Student: What are we starting from?

Tutor: The target is a bAvd-like domain-containing protein, possibly just one domain of it: METEKPKYILLEKTKSLYTMLQPHLDQFPKTAKFTLRARIENTLLDVIKALITQNYAHTDDERKKYVLEAIANAHLLRVLLQQAIIFRYIPYTHGQEIFGLTNQITAIATARYKNLAGEKNEIPPEQDICEMQAIPTQTNEIPAAKNEAISK

Student: And here is the starting minibinder, 64 residues long: SIEEMIKDTESDIKFYTQQIKKIMENGVDVNDDDAVSDAIAGIKFSKEQIKNLGIRLKLLKQLL

Co-folded model of the target and the binder:
């Protein structure tokens, strides 16, 4: 019943992306295994490392640094995954879930960065980049007065 | 084809709907600011994607 504490969503989604990618990376041609495949895998592991490392930071400023590093690597990861789609190493239909999860990870990390910066900081540079590269974005606005998204 | 685009859009809506359900099933420690922030941001992102995909779906169906 209360066997385990809720998992951190950001890290869980990043680990899920790693698992989701493995069968696709296995289908890369041999010539790409030490270049694009390795870059994708290492960049995703760098996101995971930064997210874990920020848990050990002593200050919010240090945490902000590692969260920003995770955001930057998530953006690089998206660029590398776009190349994999272009080269047809990943089928376009499977790419949509992969990008959906990648963009979600970036959005969650950006929100954590914003909270560490005190919300009054309007311009986390990475937040702008993150939001522009998602599927057709618009305002990530507030769950209005309904308040149901969390409490349910 | 437009039919394929409709199928893809519906599939994406399902994907984001499932992401919201996973977050709600995971629960959250309300005293943990990181957990609360992650849950809010994740639900907000997925709701926005569903909204945009719904608009796209409506437009695609009008082209049939």
């Amino acid at each position: 019943m209360e066997t385990e504490k809720p998992k951190y969503i950001l890290l869980e989604k990043t680990k899920s992306l790693y698992t989701m990618l493995q069968p696709h990376l296995d289908q890369f041609p041999k010539t790409a295994k030490f270049t694009l495949r390795a870059r994708i895998e290492n960049t995703l592991l760098d996101v995971i490392k930064a997210l874990i490392t920020q848990n050990y930071a002593h200050t919010d400023d240090e945490r902000k640094k590692y969260v920003l590093e995770a955001i930057a690597n998530a953006h690089l990861l998206r660029v590398l995954l776009q190349q994999a789609i272009i080269f047809r190493y990943i089928p376009y239909t499977h790419g949509q879930e992969i990008f959906g999860l990648t963009n979600q990870i970036t959005a969650i990390a950006t929100a954590r960065y914003k909270n560490l910066a005190g919300e009054k900081n309007e311009i986390p540079p990475e937040q702008d980049i993150c939001e522009m590269q998602a599927i057709p974005t618009q305002t990530n606005e507030i769950p209005a007065a309904k308040n149901e998204a969390i409490s349910k | 084809s437009i039919e394929e685009m409709i199928k893809d859009t519906e599939s994406d809506i399902k994907f984001y709907t499932q992401q919201i359900k996973k977050i709600m099933e995971n629960g959250v420690d309300v005293n943990d600011d990181d957990a609360v922030s992650d849950a809010i941001a994740g639900i907000k992102f997925s709701k926005e994607q569903i909204k945009n995909l719904g608009i796209r779906l409506k437009l695609l169906k009008q082209l049939l």

Where does it sit?

Tutor: It lies across a mostly helical site. From the binder's first helix, Phe15 rests on the target's Glu97 and Gly100, and Tyr16 also covers Gly100. Binder Gln19 hydrogen-bonds to target Lys13, while Ile23 lies against Ile9 and Lys13. In the binder's loop, Asp32 meets target Tyr8. From its second helix, Asp34 and Asp38 form salt bridges with target Arg63 and Arg112 respectively, Ala41 touches Ile108, and Phe45 spreads over Asn103, Gln104 and Ala107. These structures and all the binding effects we discuss are predictions, however believable, and not measurements.

Student: What does the binder substitution D32E do?

Tutor: It is predicted to weaken binding. Asp32 packs against target Tyr8 and hydrogen-bonds to it. Glutamate has the same charge but a longer reach, and it pairs with target Lys7 instead, in a different pose. That salt bridge apparently cannot make up for the original arrangement, so the starting design remains the running best.

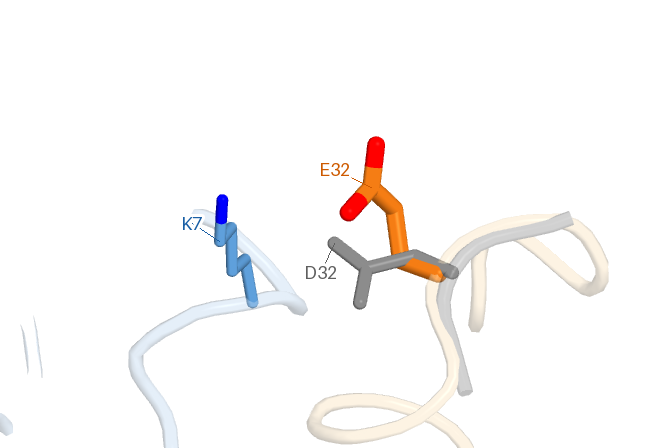
D32E near target Lys7, with the old side chain in gray, the new one in orange and target residues in blue. Only one of the repeated predictions is pictured each time, with dashes for its possible hydrogen bonds; the text follows the consensus of the predictions, so the two can differ.

Student: How about I23D together with G27W?

Tutor: Computed binding goes down sharply, and the variant has no reliable pose. Ile23 offers a nonpolar surface to target Ile9 and Lys13, which aspartate would replace with a charge. Gly27 has no stable target contact, but tryptophan could restrict its loop. Either substitution might be responsible.

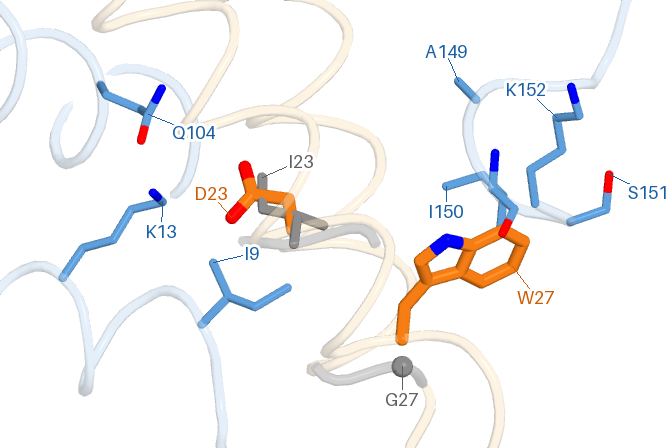
I23D and G27W overlaid on the earlier pose, with target residues including Ile9, Lys13 and Gln104.

Student: What happens with Y16V?

Tutor: This variant is predicted to bind far worse, and its placement becomes uncertain. Target Gly100 has no side chain, leaving a flat patch that the tyrosine ring can cover. Valine is probably too short to do so, and it is also less comfortable in a helix.

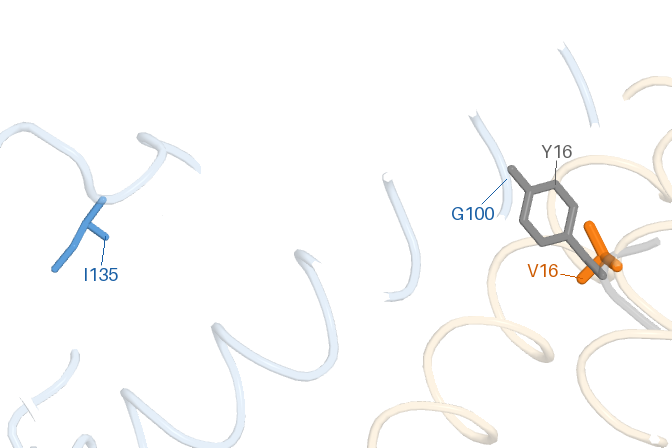
Y16V with target Gly100 and Ile135.

Student: And E48I, in the second helix?

Tutor: It is expected to reduce affinity greatly, with no dependable pose left. Glu48 makes no consistent contact with the target, so the contacts offer no explanation. Losing a negative charge or exposing a greasy side chain might matter.

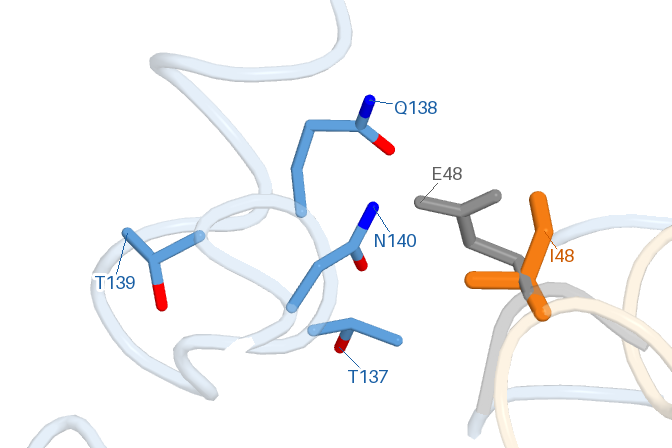
E48I beside target Thr137, Gln138, Thr139 and Asn140.

Student: What about F45A?

Tutor: That is predicted to diminish binding severely. The phenylalanine ring spans target Asn103, Gln104 and Ala107, whereas alanine offers only a methyl group. The variant cannot be placed with confidence, which suggests that this broad contact helps seat the second helix.

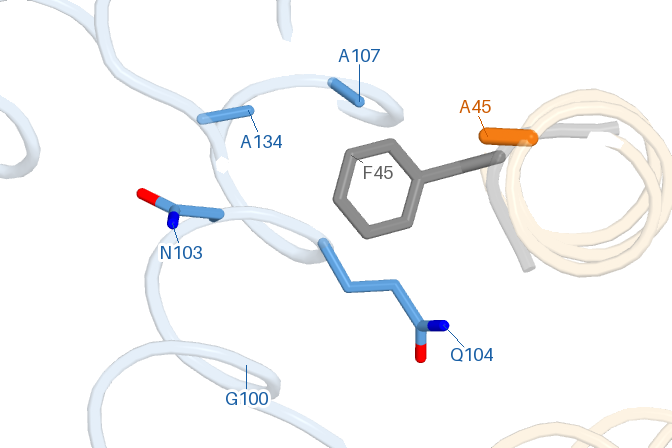
F45A overlaid on the earlier pose, with target residues including Asn103, Gln104 and Ala107.

Student: Its neighbor is Lys44. How does K44I fare?

Tutor: Computed binding drops steeply, and no clear pose emerges. Lys44 has no lasting target contact to lose. Perhaps the binder's helix prefers a flexible, polar residue to a branched, nonpolar one here, but that is a guess.

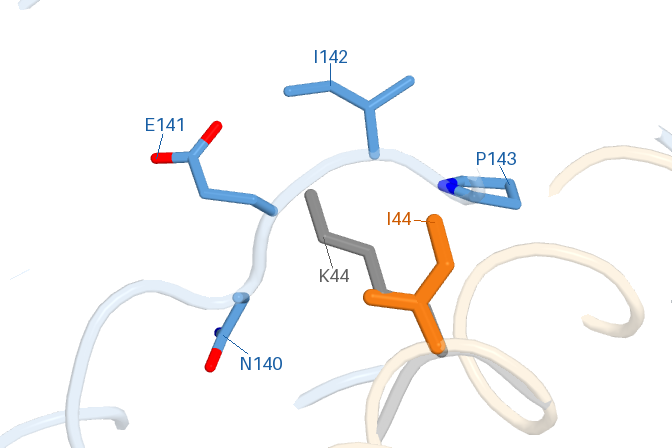
K44I overlaid on the earlier pose, near target Asn140, Glu141, Ile142 and Pro143.

Student: Suppose we combine D34Y and I40V.

Tutor: The pair is predicted to weaken binding substantially, leaving the pose unresolved. Asp34 lies against target Tyr8 and Arg112 and forms a salt bridge with Arg63, which neutral tyrosine cannot do. Ile40 has no regular target contact, though shortening it could affect the binder's own packing. The lost charge is a reasonable suspect, but the effects cannot be separated.

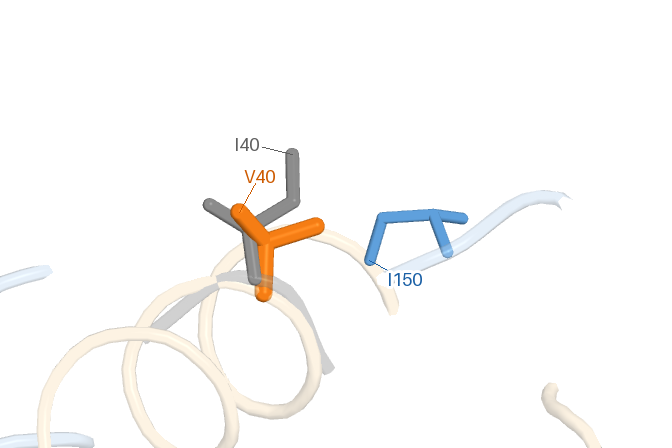
The I40V substitution overlaid on the earlier pose, with target Ile150.

Student: What does F15K do?

Tutor: It is expected to reduce affinity by a wide margin. Phe15 lies over target Glu97 and Gly100. Lysine could in principle pair with that glutamate, but no trustworthy pose results. The flat, nonpolar ring seems more useful here than an opposite charge.

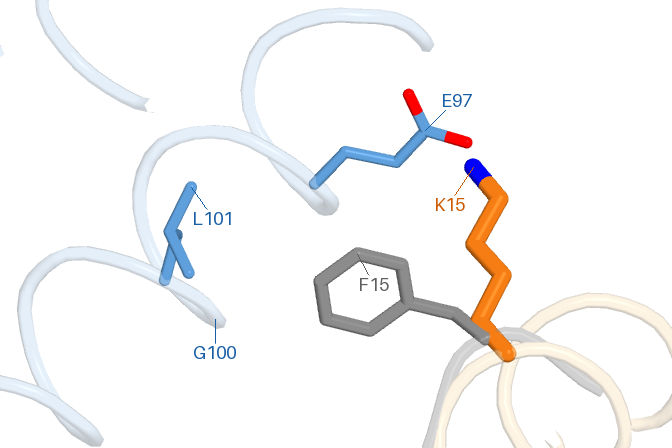
F15K overlaid on the earlier pose, with target Glu97, Gly100 and Leu101.

Student: And F45W?

Tutor: The variant is predicted to bind much worse and has no well-defined placement. Tryptophan is still aromatic, but its larger ring system may not fit against target Asn103, Gln104 and Ala107. Taken with the alanine result, this suggests a need for phenylalanine's particular size and shape.

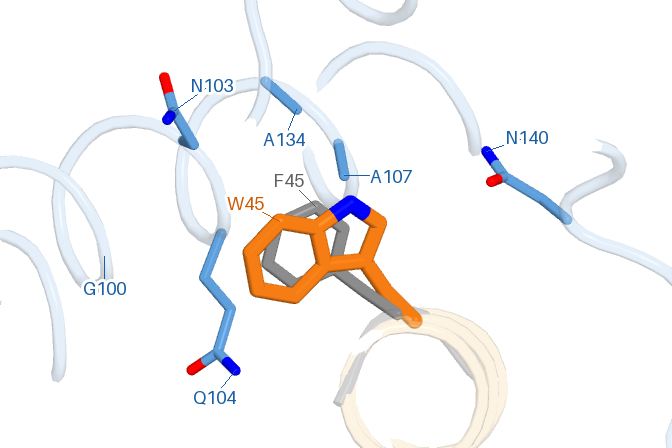
F45W overlaid on the earlier pose, with target residues including Asn103, Gln104 and Ala107.

Student: How do M24W and G27K do together?

Tutor: Computed binding falls a long way, and the pose is again uncertain. Neither original residue holds a target contact, so the cause is unclear. Both variants that replace Gly27 fare badly, which might reflect a loop that needs glycine's flexibility, but each also carries another substitution.

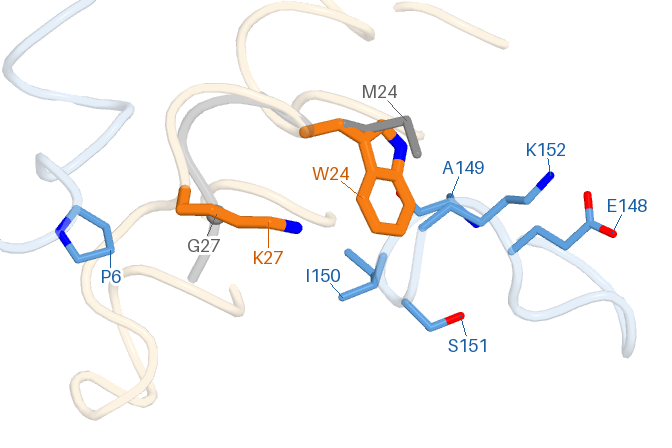
M24W and G27K overlaid on the earlier pose, with target residues including Pro6, Ile150 and Lys152.

Student: What about K51V?

Tutor: It is predicted to diminish binding greatly, with no convincing pose. Lys51 does not consistently touch the target, so no lost contact accounts for this. Valine removes a charge and is a poor helix former, and either could affect the binder itself.

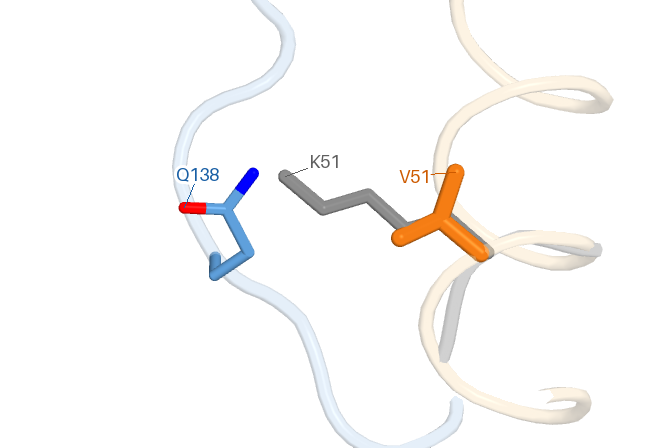
K51V overlaid on the earlier pose, near target Gln138.

Student: And K51L at the same position?

Tutor: It is also predicted to bind worse than the starting design, though less drastically, and its pose is still unreliable. Leucine suits helices better than valine, which may explain the smaller loss. Both results are consistent with a preference for a charged or polar residue here.

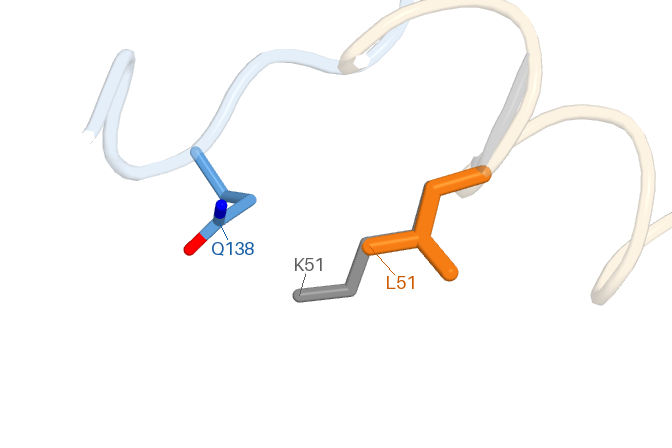
K51L overlaid on the earlier pose, near target Gln138.

Student: What happens with K22E?

Tutor: Computed binding goes up a great deal, and this variant becomes the running best. Neither lysine nor glutamate at this first-helix position keeps a target contact, but the pose shifts. Binder Asn26 gains a hydrogen bond to the backbone of target Pro6, Ala35 meets Tyr8, and Asp38 packs against Leu10. The charge reversal may suit a site bearing Lys7, Lys13 and Arg112, although any such effect is indirect.

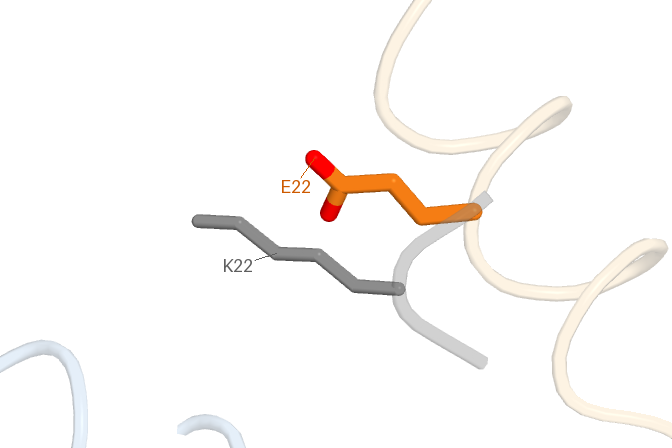
K22E, with no target residue close enough to be drawn.

Student: With Glu22 in place, what do D12S and V30K do?

Tutor: Together they are predicted to strengthen binding, and both are carried into the new running best. Asp12 rests against target Gln96, while the smaller Ser12 hydrogen-bonds to it. Loop position 30 has no persistent target contact as either valine or lysine. As the pose adjusts, binder Asn26 moves its hydrogen bond from the backbone of target Pro6 to that of Lys7 and packs against Ile9. Binder Asp34 and Ala35 stop packing on Tyr8. Serine's new bond may help, but neither substitution is tested alone.

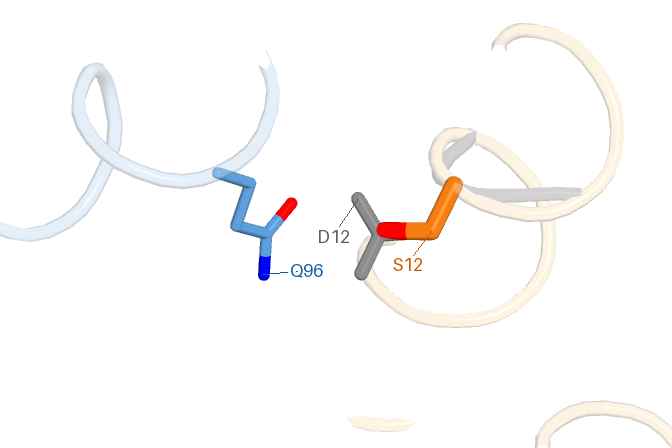
D12S beside target Gln96, with the old binder overlaid on the new pose.

Student: How does F15M compare with that design?

Tutor: It is expected to reduce affinity. In the running best, Phe15 covers target Glu97, Gly100 and Leu101, but methionine keeps only Glu97. The binder shifts: its Gln19 bonds to target Gln104 instead of Lys13, and its Asn26 loses the bond to the Lys7 backbone. Binder Asp34 regains Tyr8 and Asp38 bonds to the Leu10 backbone, apparently without compensating. A flexible chain seems a poor stand-in for the ring.

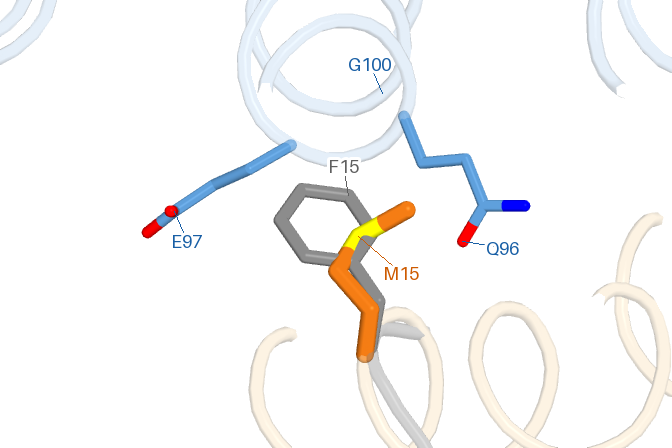
F15M with target Gln96, Glu97 and Gly100, the old binder overlaid on the new pose.

Student: What about D38E with F45K?

Tutor: This variant is predicted to bind far worse, with no credible pose. Asp38 fits against target Ile9 and Ile108 while pairing with Arg112, and glutamate would push that charge farther out. Lysine removes the ring covering Asn103, Gln104 and Ala107. The earlier results at position 45 make F45K suspect, but the effect of D38E alone is unknown.

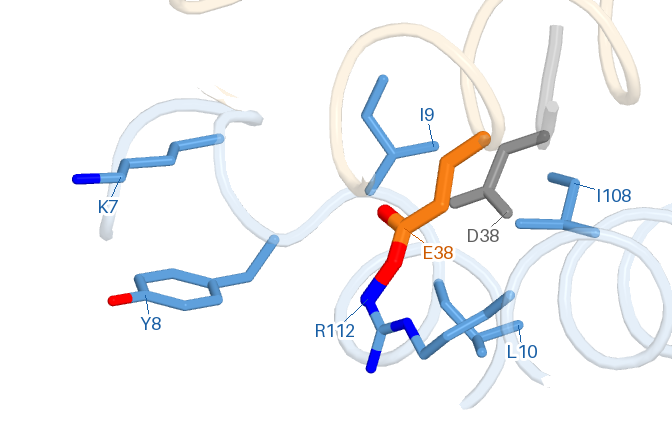
The D38E substitution with target residues including Ile9, Ile108 and Arg112.

Student: And F15L?

Tutor: Computed binding goes down. Like methionine, leucine touches target Glu97 but gives up Gly100 and Leu101. Much the same rearrangement follows, with binder Gln19 leaving target Lys13 for Gln104, and Asn26 losing Pro6 and its bond to the Lys7 backbone. Being nonpolar appears insufficient here, since all three replacements for Phe15 lack its broad, flat face.

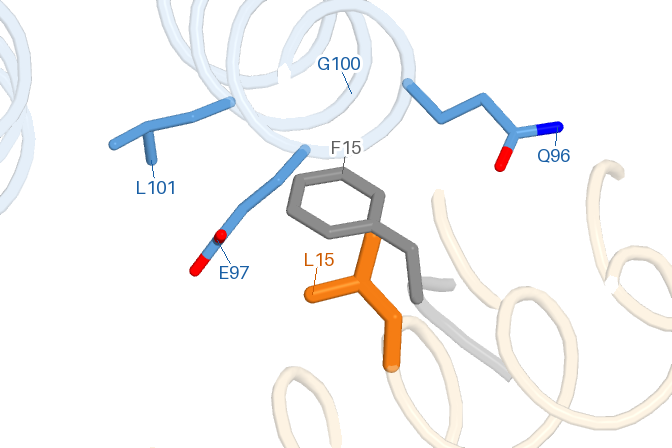
F15L with target Gln96, Glu97, Gly100 and Leu101.

Student: What does S46N do?

Tutor: It is predicted to boost binding, so it joins Glu22, Ser12 and Lys30 in the running best. Ser46 only grazes target Gln104, whereas asparagine reaches far enough to hydrogen-bond to it. In the shifted pose, binder Gln19 trades its packing against Gln104 for a hydrogen bond and keeps its bond to Lys13. Binder Phe15 loses target Leu101, but the better pairing of amide groups around Gln104 plausibly outweighs that.

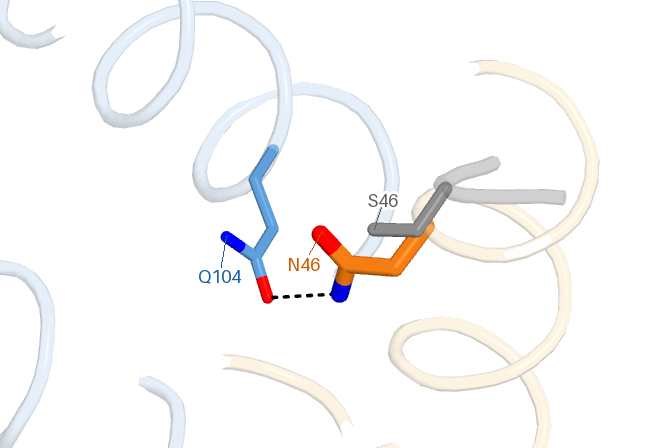
S46N beside target Gln104.

Student: How does I23L fare?

Tutor: It is predicted to weaken binding, so Ile23 stays. Leucine still touches target Ile9 and Lys13, but it branches at a different carbon, and the pose moves. Binder Asn26 loses target Ile9, and Asp32 loses both its packing and its hydrogen bond with Tyr8, while Asp38 gains a bond to the Leu10 backbone. Isoleucine's shape probably helps position the nearby loop.

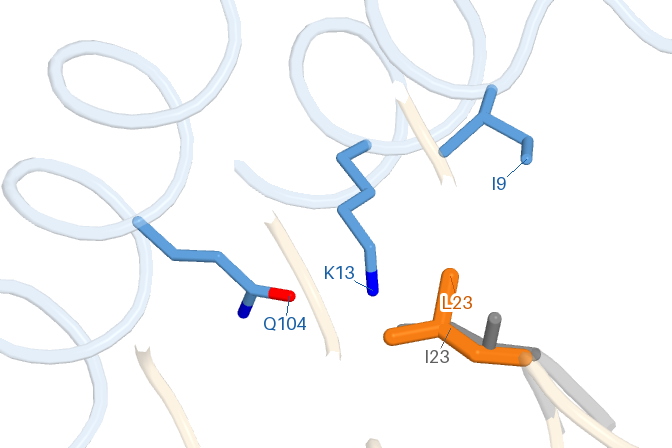
I23L with target Ile9, Lys13 and Gln104, the old binder overlaid on the new pose.

Student: Which design is best overall?

Tutor: It is the one carrying D12S, K22E, V30K and S46N, which has a confidently modelled interface and is predicted to bind far better than the start: SIEEMIKDTESSIKFYTQQIKEIMENGVDKNDDDAVSDAIAGIKFNKEQIKNLGIRLKLLKQLL

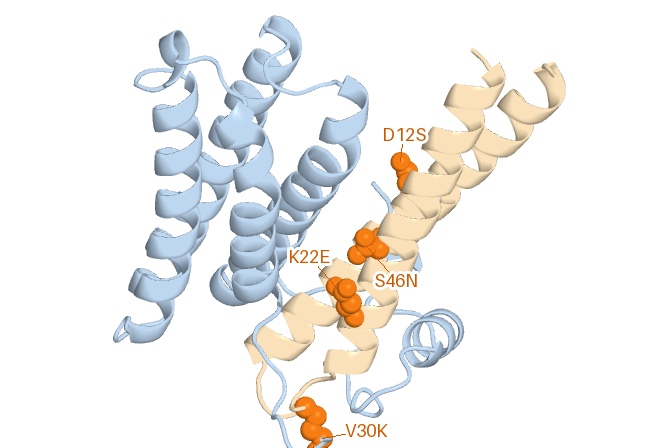
The whole final complex, with the target in pale blue, the binder in pale orange and the side chains that differ from the start as orange spheres.

Student: So what does this target want from a binder?

Tutor: The predictions favor aromatic rings along the target helix running from Glu97 to Ala107. Binder Phe15 and Tyr16 cover the patch at Gly100, and Phe45 covers Asn103, Gln104 and Ala107. Binder Ile23 supplies a nonpolar fit against target Ile9 and Lys13, and little Ala41 sits against Ile108.

Around these, the predictions favor polar side chains of suitable length. Binder Gln19 bonds to target Lys13 and Gln104, Asn46 to Gln104, Asn26 to the Lys7 backbone, and Asp32 to Tyr8. Binder Asp34 and Asp38 complement target Arg63 and Arg112, though neither is varied alone. Glutamate is strongly preferred to lysine at binder position 22 even without a direct contact, and Ser12 and Lys30 are supported as a pair.

Student: And what should a design avoid?

Tutor: The predictions argue against replacing those rings with smaller or flexible side chains, enlarging Phe45, or putting branched, nonpolar residues at binder positions 44, 48 and 51. Even conservative substitutions such as D32E and I23L lower computed binding, and both cost the loop its hold on target Tyr8, so shape and reach appear to matter alongside charge and polarity.